A lone phenylalanine stands among the alanines and leucines of this largely helical site on antibiotic biosynthesis monooxygenase from a Deltaproteobacteria bacterium.

Target: MSHITVRARCVVHPDALAPFKALVHQLSALVRAHDHGTLRYDWYFNEDETVCVLIEAYESSEATLAHLGVVAPHLGALFALCDVDFEVYGTPSPDLLAASASLPKRLFAPFELLRG

Starting minibinder, 69 residues: MDEEMRKLLAIYRLQLAMFLSEREGLAELIARTPAGSESSRRYRRKYRMAERQIRRLRRAIRELERALS

Predicted structure:
Amino acid sequence: MSHITVRARCVVHPDALAPFKALVHQLSALVRAHDHGTLRYDWYFNEDETVCVLIEAYESSEATLAHLGVVAPHLGALFALCDVDFEVYGTPSPDLLAASASLPKRLFAPFELLRG
Amino acid sequence: MDEEMRKLLAIYRLQLAMFLSEREGLAELIARTPAGSESSRRYRRKYRMAERQIRRLRRAIRELERALS
Repeated sequence: MSHITVRARCVVHPDALAPFKALVHQLSALVRAHDHGTLRYDWYFNEDETVCVLIEAYESSEATLAHLGVVAPHLGALFALCDVDFEVYGTPSPDLLAASASLPKRLFAPFELLRG
Repeated sequence: MDEEMRKLLAIYRLQLAMFLSEREGLAELIARTPAGSESSRRYRRKYRMAERQIRRLRRAIRELERALS
């Protein structure tokens, strides 16, 4: 089973903090309601709440794709409220790479993993 | 062959949905932002980029739909 980890770093636009927080709550609710392969979906702010980091983990590329299908209609709203960078850790499948091709991301392949 | 095209069509529709949502959010921000401000210029730039992607994806989707029909 090839876990996928994703780090999303969101630099929140000036005056967009309140709608950003509301959207984060909506996205998290969608994940709780519709997502059965998400191992981690945790949002963290820096001290002055100008940068928010999302740490995501999925059981597989298929679980990541399922998650993307659930949240994709709402990711555009997120991109309007912040500038986001993605980092993907693991070995994403060709299907996942194709589905996420429009997202600005950097890929990190496994080198030394504690559990395998 | 038809299965691979259907997978690609689903992917493009997903991407289109993302850009349409982004464009809508940016239009709302632009409407609330003083003309000529740095924020307004940033939002308008992102808006134009989203529009280019929407046009590209609509064209690609039409071509796939024709090939599958």

The binder's first helix lies along the target's helices, near F79, while its second reaches target H13 and D83. Each step changes the binder, starting from the running best. All structures and binding outcomes here are computed predictions, not measurements.

Step 1. Any binding penalty from M to W at position 18?

Prediction: None, and no bonus either. Both side chains reach from the first helix to target A72, L75 and L103, so the larger ring finds no new partner. Methionine stays.

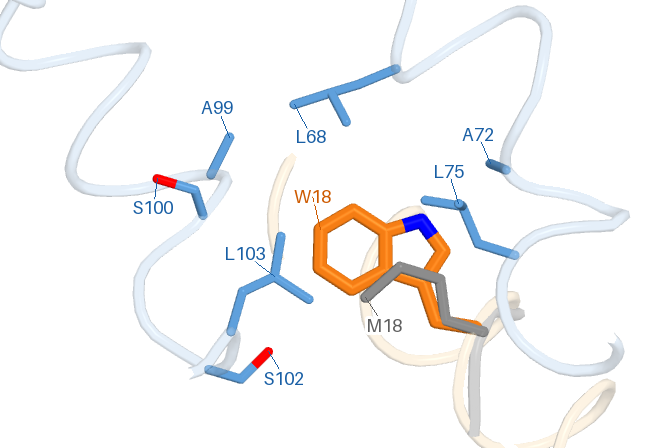
M to W at position 18, with the old side chain gray, the new orange, and target residues including A72, L75 and L103 blue. In every panel, a dashed line is a polar contact in that particular model; the text follows the consensus of the predictions, so the two can differ.

Step 2. Is K to R at position 46 expected to enhance or reduce affinity?

Prediction: Neither. On the second helix, lysine forms a salt bridge with target D83 and hydrogen bonds to H13 and the F79 and C82 backbone. Arginine holds no lasting contact and the binder shifts, leaving the even result unexplained. Lysine stays.

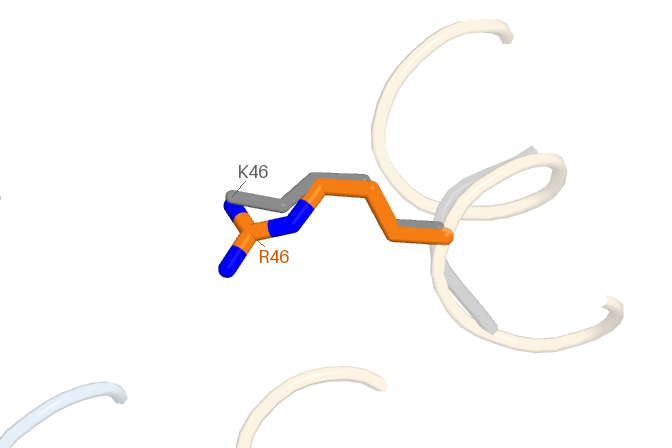
K to R at position 46, with the old binder laid onto the new pose.

Step 3. How do F to Y at position 19 and L to I at position 26 together change binding?

Prediction: They leave it as is. On the first helix, tyrosine gains target S102 while isoleucine lets go of A80. Their separate effects are unknown, and neither is kept.

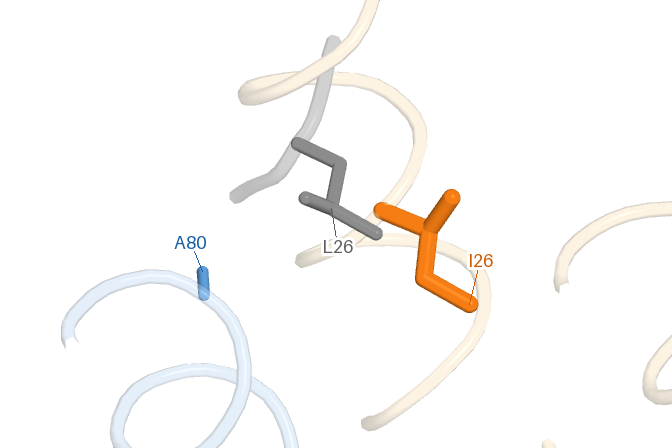
L to I at position 26, beside target A80.

Step 4. Would L to F at position 29 keep, gain or lose binding?

Prediction: Likely to keep it. Leucine grazes target A80, whereas phenylalanine reaches P19 and L81. The added contact brings no evident benefit, so leucine stays.

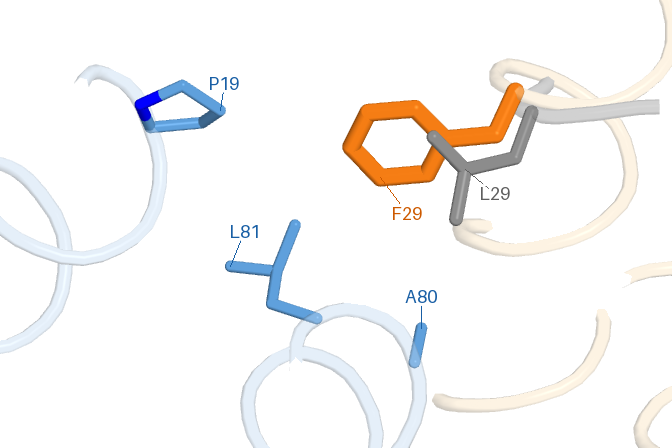
L to F at position 29, with target P19, A80 and L81.

Step 5. Any binding penalty from S to H at position 21?

Prediction: None, nor any bonus. This first-helix serine hydrogen bonds to the target backbone at P73 and A77. Histidine trades the A77 bond for packing against P73, perhaps an even exchange. Serine stays.

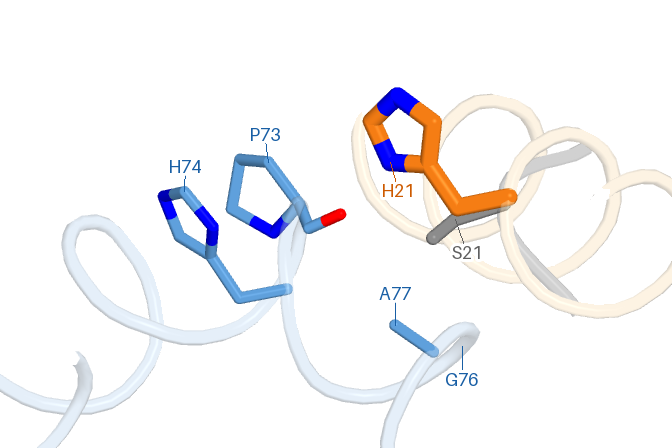
S to H at position 21, with target P73, G76 and A77.

Step 6. Is M to I at position 18 expected to enhance or reduce affinity?

Prediction: Expected to enhance it. Isoleucine retains target A72 and L75 and exchanges L103 for F79. Its branched, less flexible side chain may fit this nonpolar patch better. The change is kept.

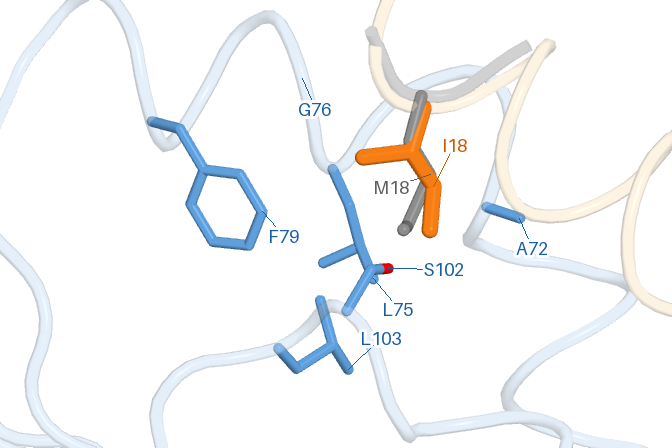
M to I at position 18, with target A72, L75, F79 and L103.

Step 7. How does R to L at position 42 change binding?

Prediction: It leaves binding as is. This second-helix arginine now rests against target H13, which leucine only brushes, suggesting that this contact contributes little. Arginine stays.

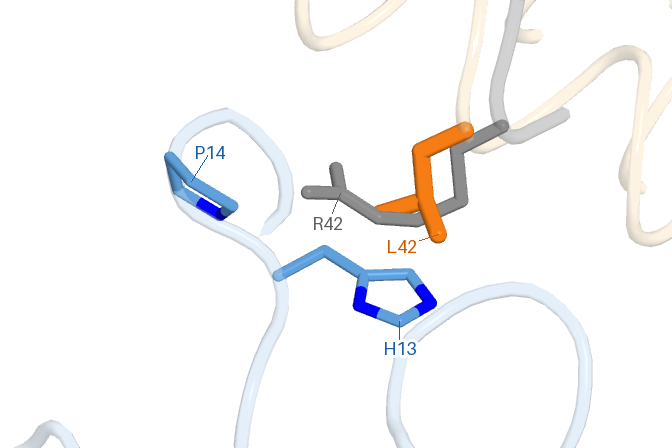
R to L at position 42, with target H13 and P14.

Step 8. Would S to N at position 21 keep, gain or lose binding?

Prediction: Likely to gain binding. Asparagine lies against target G76 but lacks serine's backbone hydrogen bonds in this model, so the contacts do not explain the gain. It joins the running best.

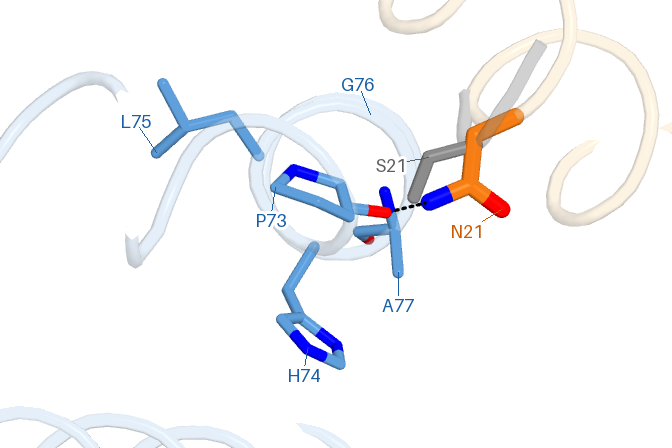
S to N at position 21, with target P73 through A77.

Step 9. Any binding penalty from E to Y at position 22?

Prediction: Yes, a large one. Both first-helix side chains meet target G76, F79 and A80, but binder R42 and Y43 lose their packing around target H13. The rigid ring may displace the second helix. Glutamate stays.

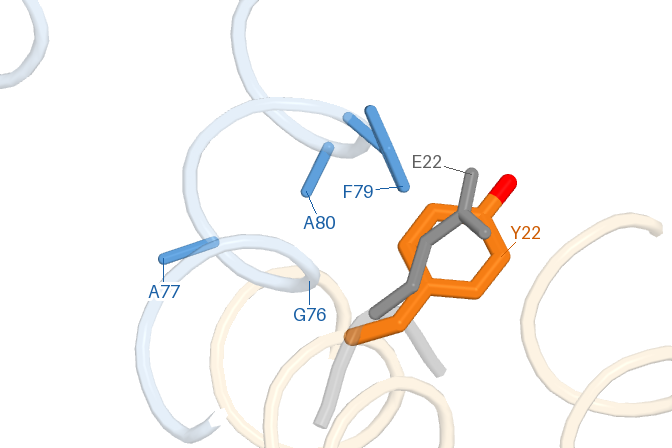
E to Y at position 22, with target G76, F79 and A80.

Step 10. Is S to K at position 39 expected to enhance or reduce affinity?

Prediction: Expected to reduce it sharply. This second-helix serine just reaches target D15. Lysine might seem to complement that acid, yet the binder can no longer be placed reliably, so crowding is only a guess. Serine stays.

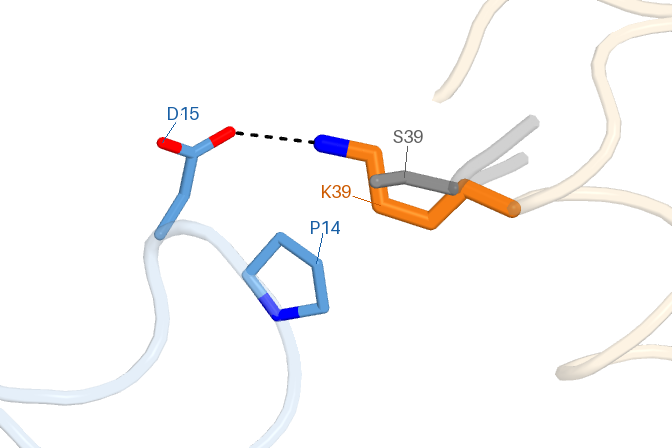
S to K at position 39, with target P14 and D15.

Step 11. How does E to M at position 22 change binding?

Prediction: It boosts binding. Methionine retains target G76 and F79 while losing A80. A flexible, uncharged chain plausibly suits this nonpolar surface better than a carboxylate or a bulky ring. The change is kept.

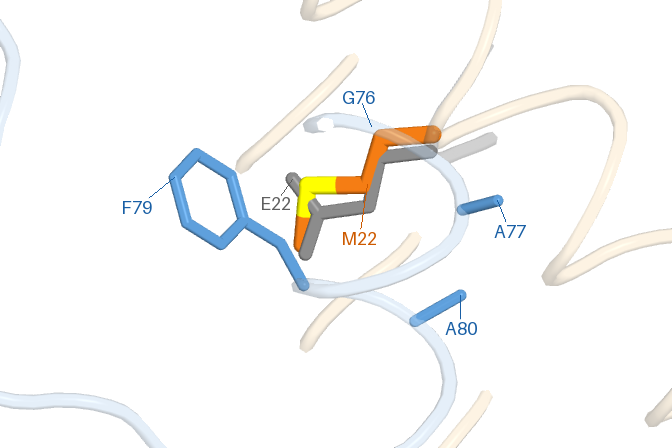
E to M at position 22, with target G76, F79 and A80.

Step 12. Would L to I at position 26, on its own, keep, gain or lose binding?

Prediction: Likely to lose a great deal. Both isomers touch target A80, though binder R42 loses target H13. That hardly explains so large a drop, unseen in step 3's different background. Leucine stays.

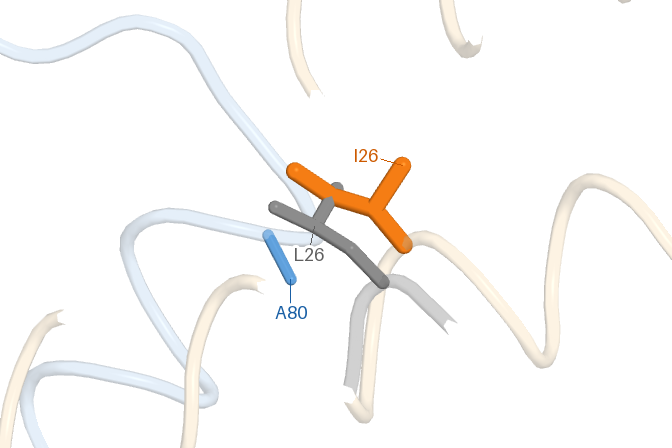
L to I at position 26, beside target A80.

Step 13. Any binding penalty from I to A at position 18?

Prediction: Yes, a heavy one. Isoleucine covers target A72, L75 and F79, while alanine merely skims A72 and G76. A methyl group probably leaves the patch underfilled. Isoleucine stays.

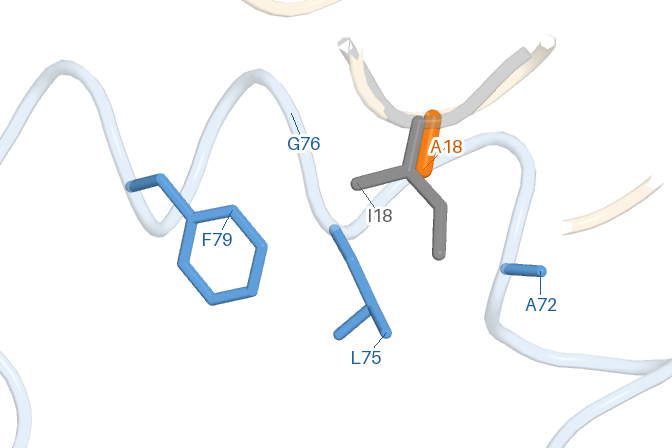
I to A at position 18, with target A72, L75, G76 and F79.

Step 14. Is Y to L at position 43 expected to enhance or reduce affinity?

Prediction: Expected to reduce it. This second-helix tyrosine lies against target H13 and D15, hydrogen bonding to the latter. Leucine retains only H13, and some first-helix contacts also lapse. The missing hydroxyl may matter, and tyrosine stays.

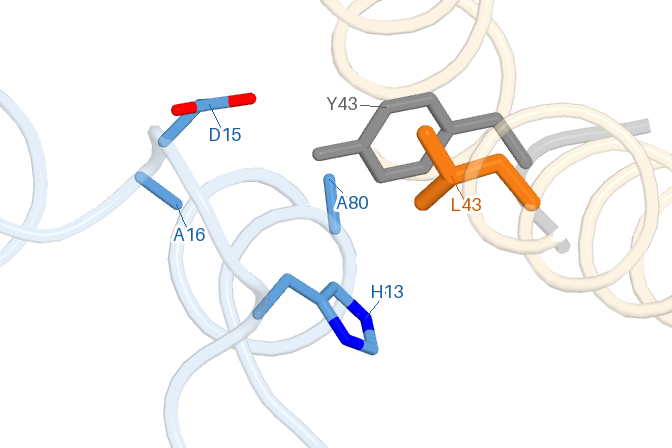
Y to L at position 43, with target H13 and D15.

Step 15. Briefly, how does N to S at position 21 change binding?

Prediction: It erodes binding. In the running best, asparagine now lies against target G76 and A77 and hydrogen bonds to their backbone. Serine bonds to P73 and A77 but packs only against G76, perhaps covering too little surface. Asparagine stays.

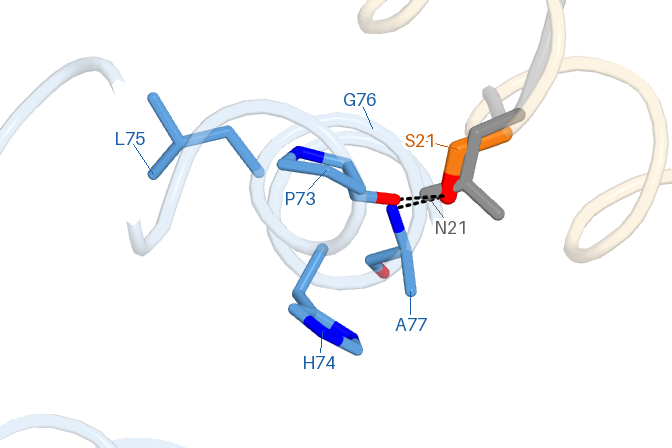
N to S at position 21, with target P73 through A77.

Step 16. Would I to F at position 11 keep, gain or lose binding?

Prediction: Likely to gain binding. From the first helix, isoleucine meets target A98 and A99; phenylalanine adds L65 and D95, apparently filling spare room. Binder Q15 also gains a hydrogen bond to target S102. The change is kept.

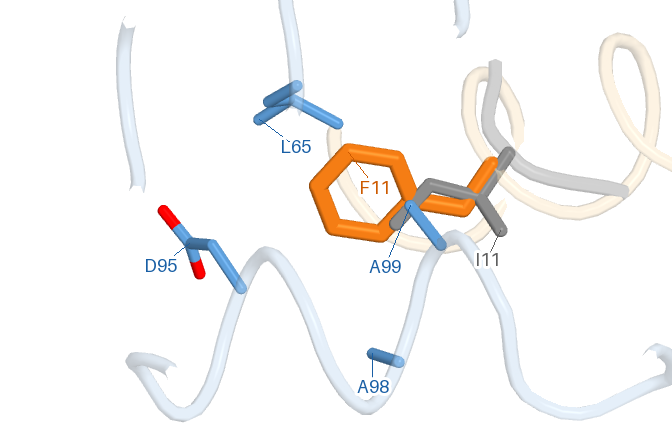
I to F at position 11, with target L65, D95, A98 and A99.

Step 17. Any binding penalty from L to A at position 26 together with R to Y at position 42?

Prediction: None; it's a bonus. Alanine nearly withdraws from target A80. Tyrosine preserves arginine's contact with target H13 and adds D83, hydrogen bonding to its side chain and backbone. Those bonds may help, but neither change can be credited alone. Both are kept.

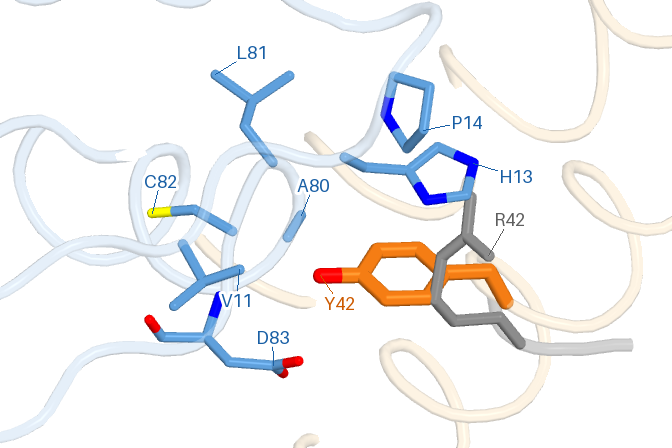
R to Y at position 42, with target residues including H13 and D83.

Step 18. Is N to Q at position 21 expected to enhance or reduce affinity?

Prediction: Neither. The longer amide still touches target P73 and G76 but loses asparagine's backbone hydrogen bonds. New packing by binder I18 and M22 against target L75 and A80 may compensate. Asparagine stays.

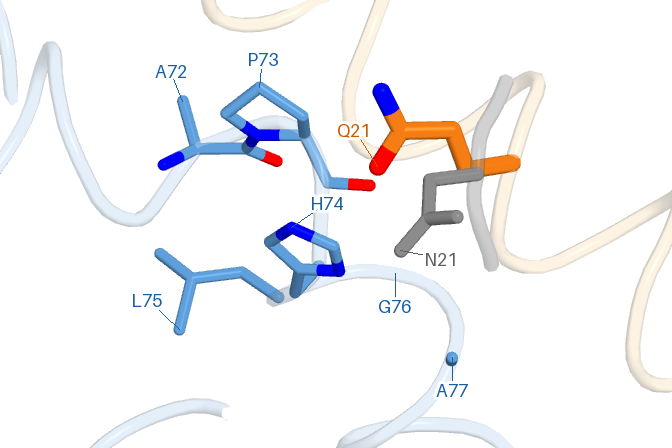
N to Q at position 21, with target A72 through A77.

The overall best comes from step 17 and carries the new binder residues F11, I18, N21, M22, A26 and Y42. It is predicted to bind far better than the start, with a confidently modelled interface.

Final design: MDEEMRKLLAFYRLQLAIFLNMREGAAELIARTPAGSESSRYYRRKYRMAERQIRRLRRAIRELERALS

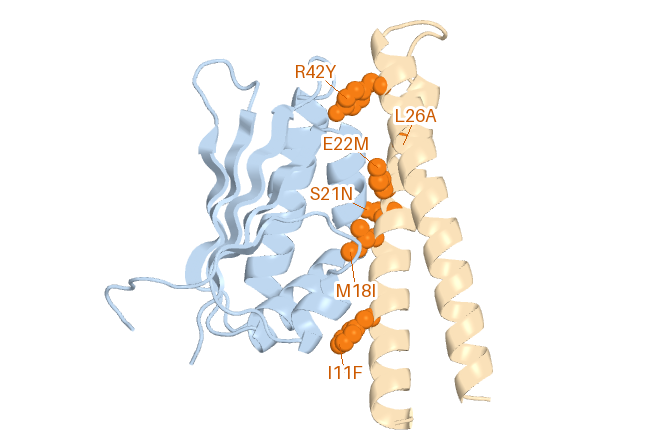
The final complex, with the target pale blue, the binder pale orange, and side chains that differ from the start as orange spheres.

On the binder's first helix, the predictions favor an aromatic ring at position 11 against target L65, A98 and A99, and, around target F79, a branched hydrophobic residue at 18 and a flexible nonpolar one at 22. They favor an amide at 21, beside target G76.

On the second helix, they favor tyrosine at 43 against target H13, and tyrosine at 42 toward target D83, tested only alongside alanine at 26. Binder K7 and K46 form salt bridges with target D95 and D83, though neither is shown to be essential.

The predictions argue against alanine at 18, a return to serine at 21, tyrosine at 22, lysine at 39, leucine at 43 and, in at least one background, isoleucine at 26.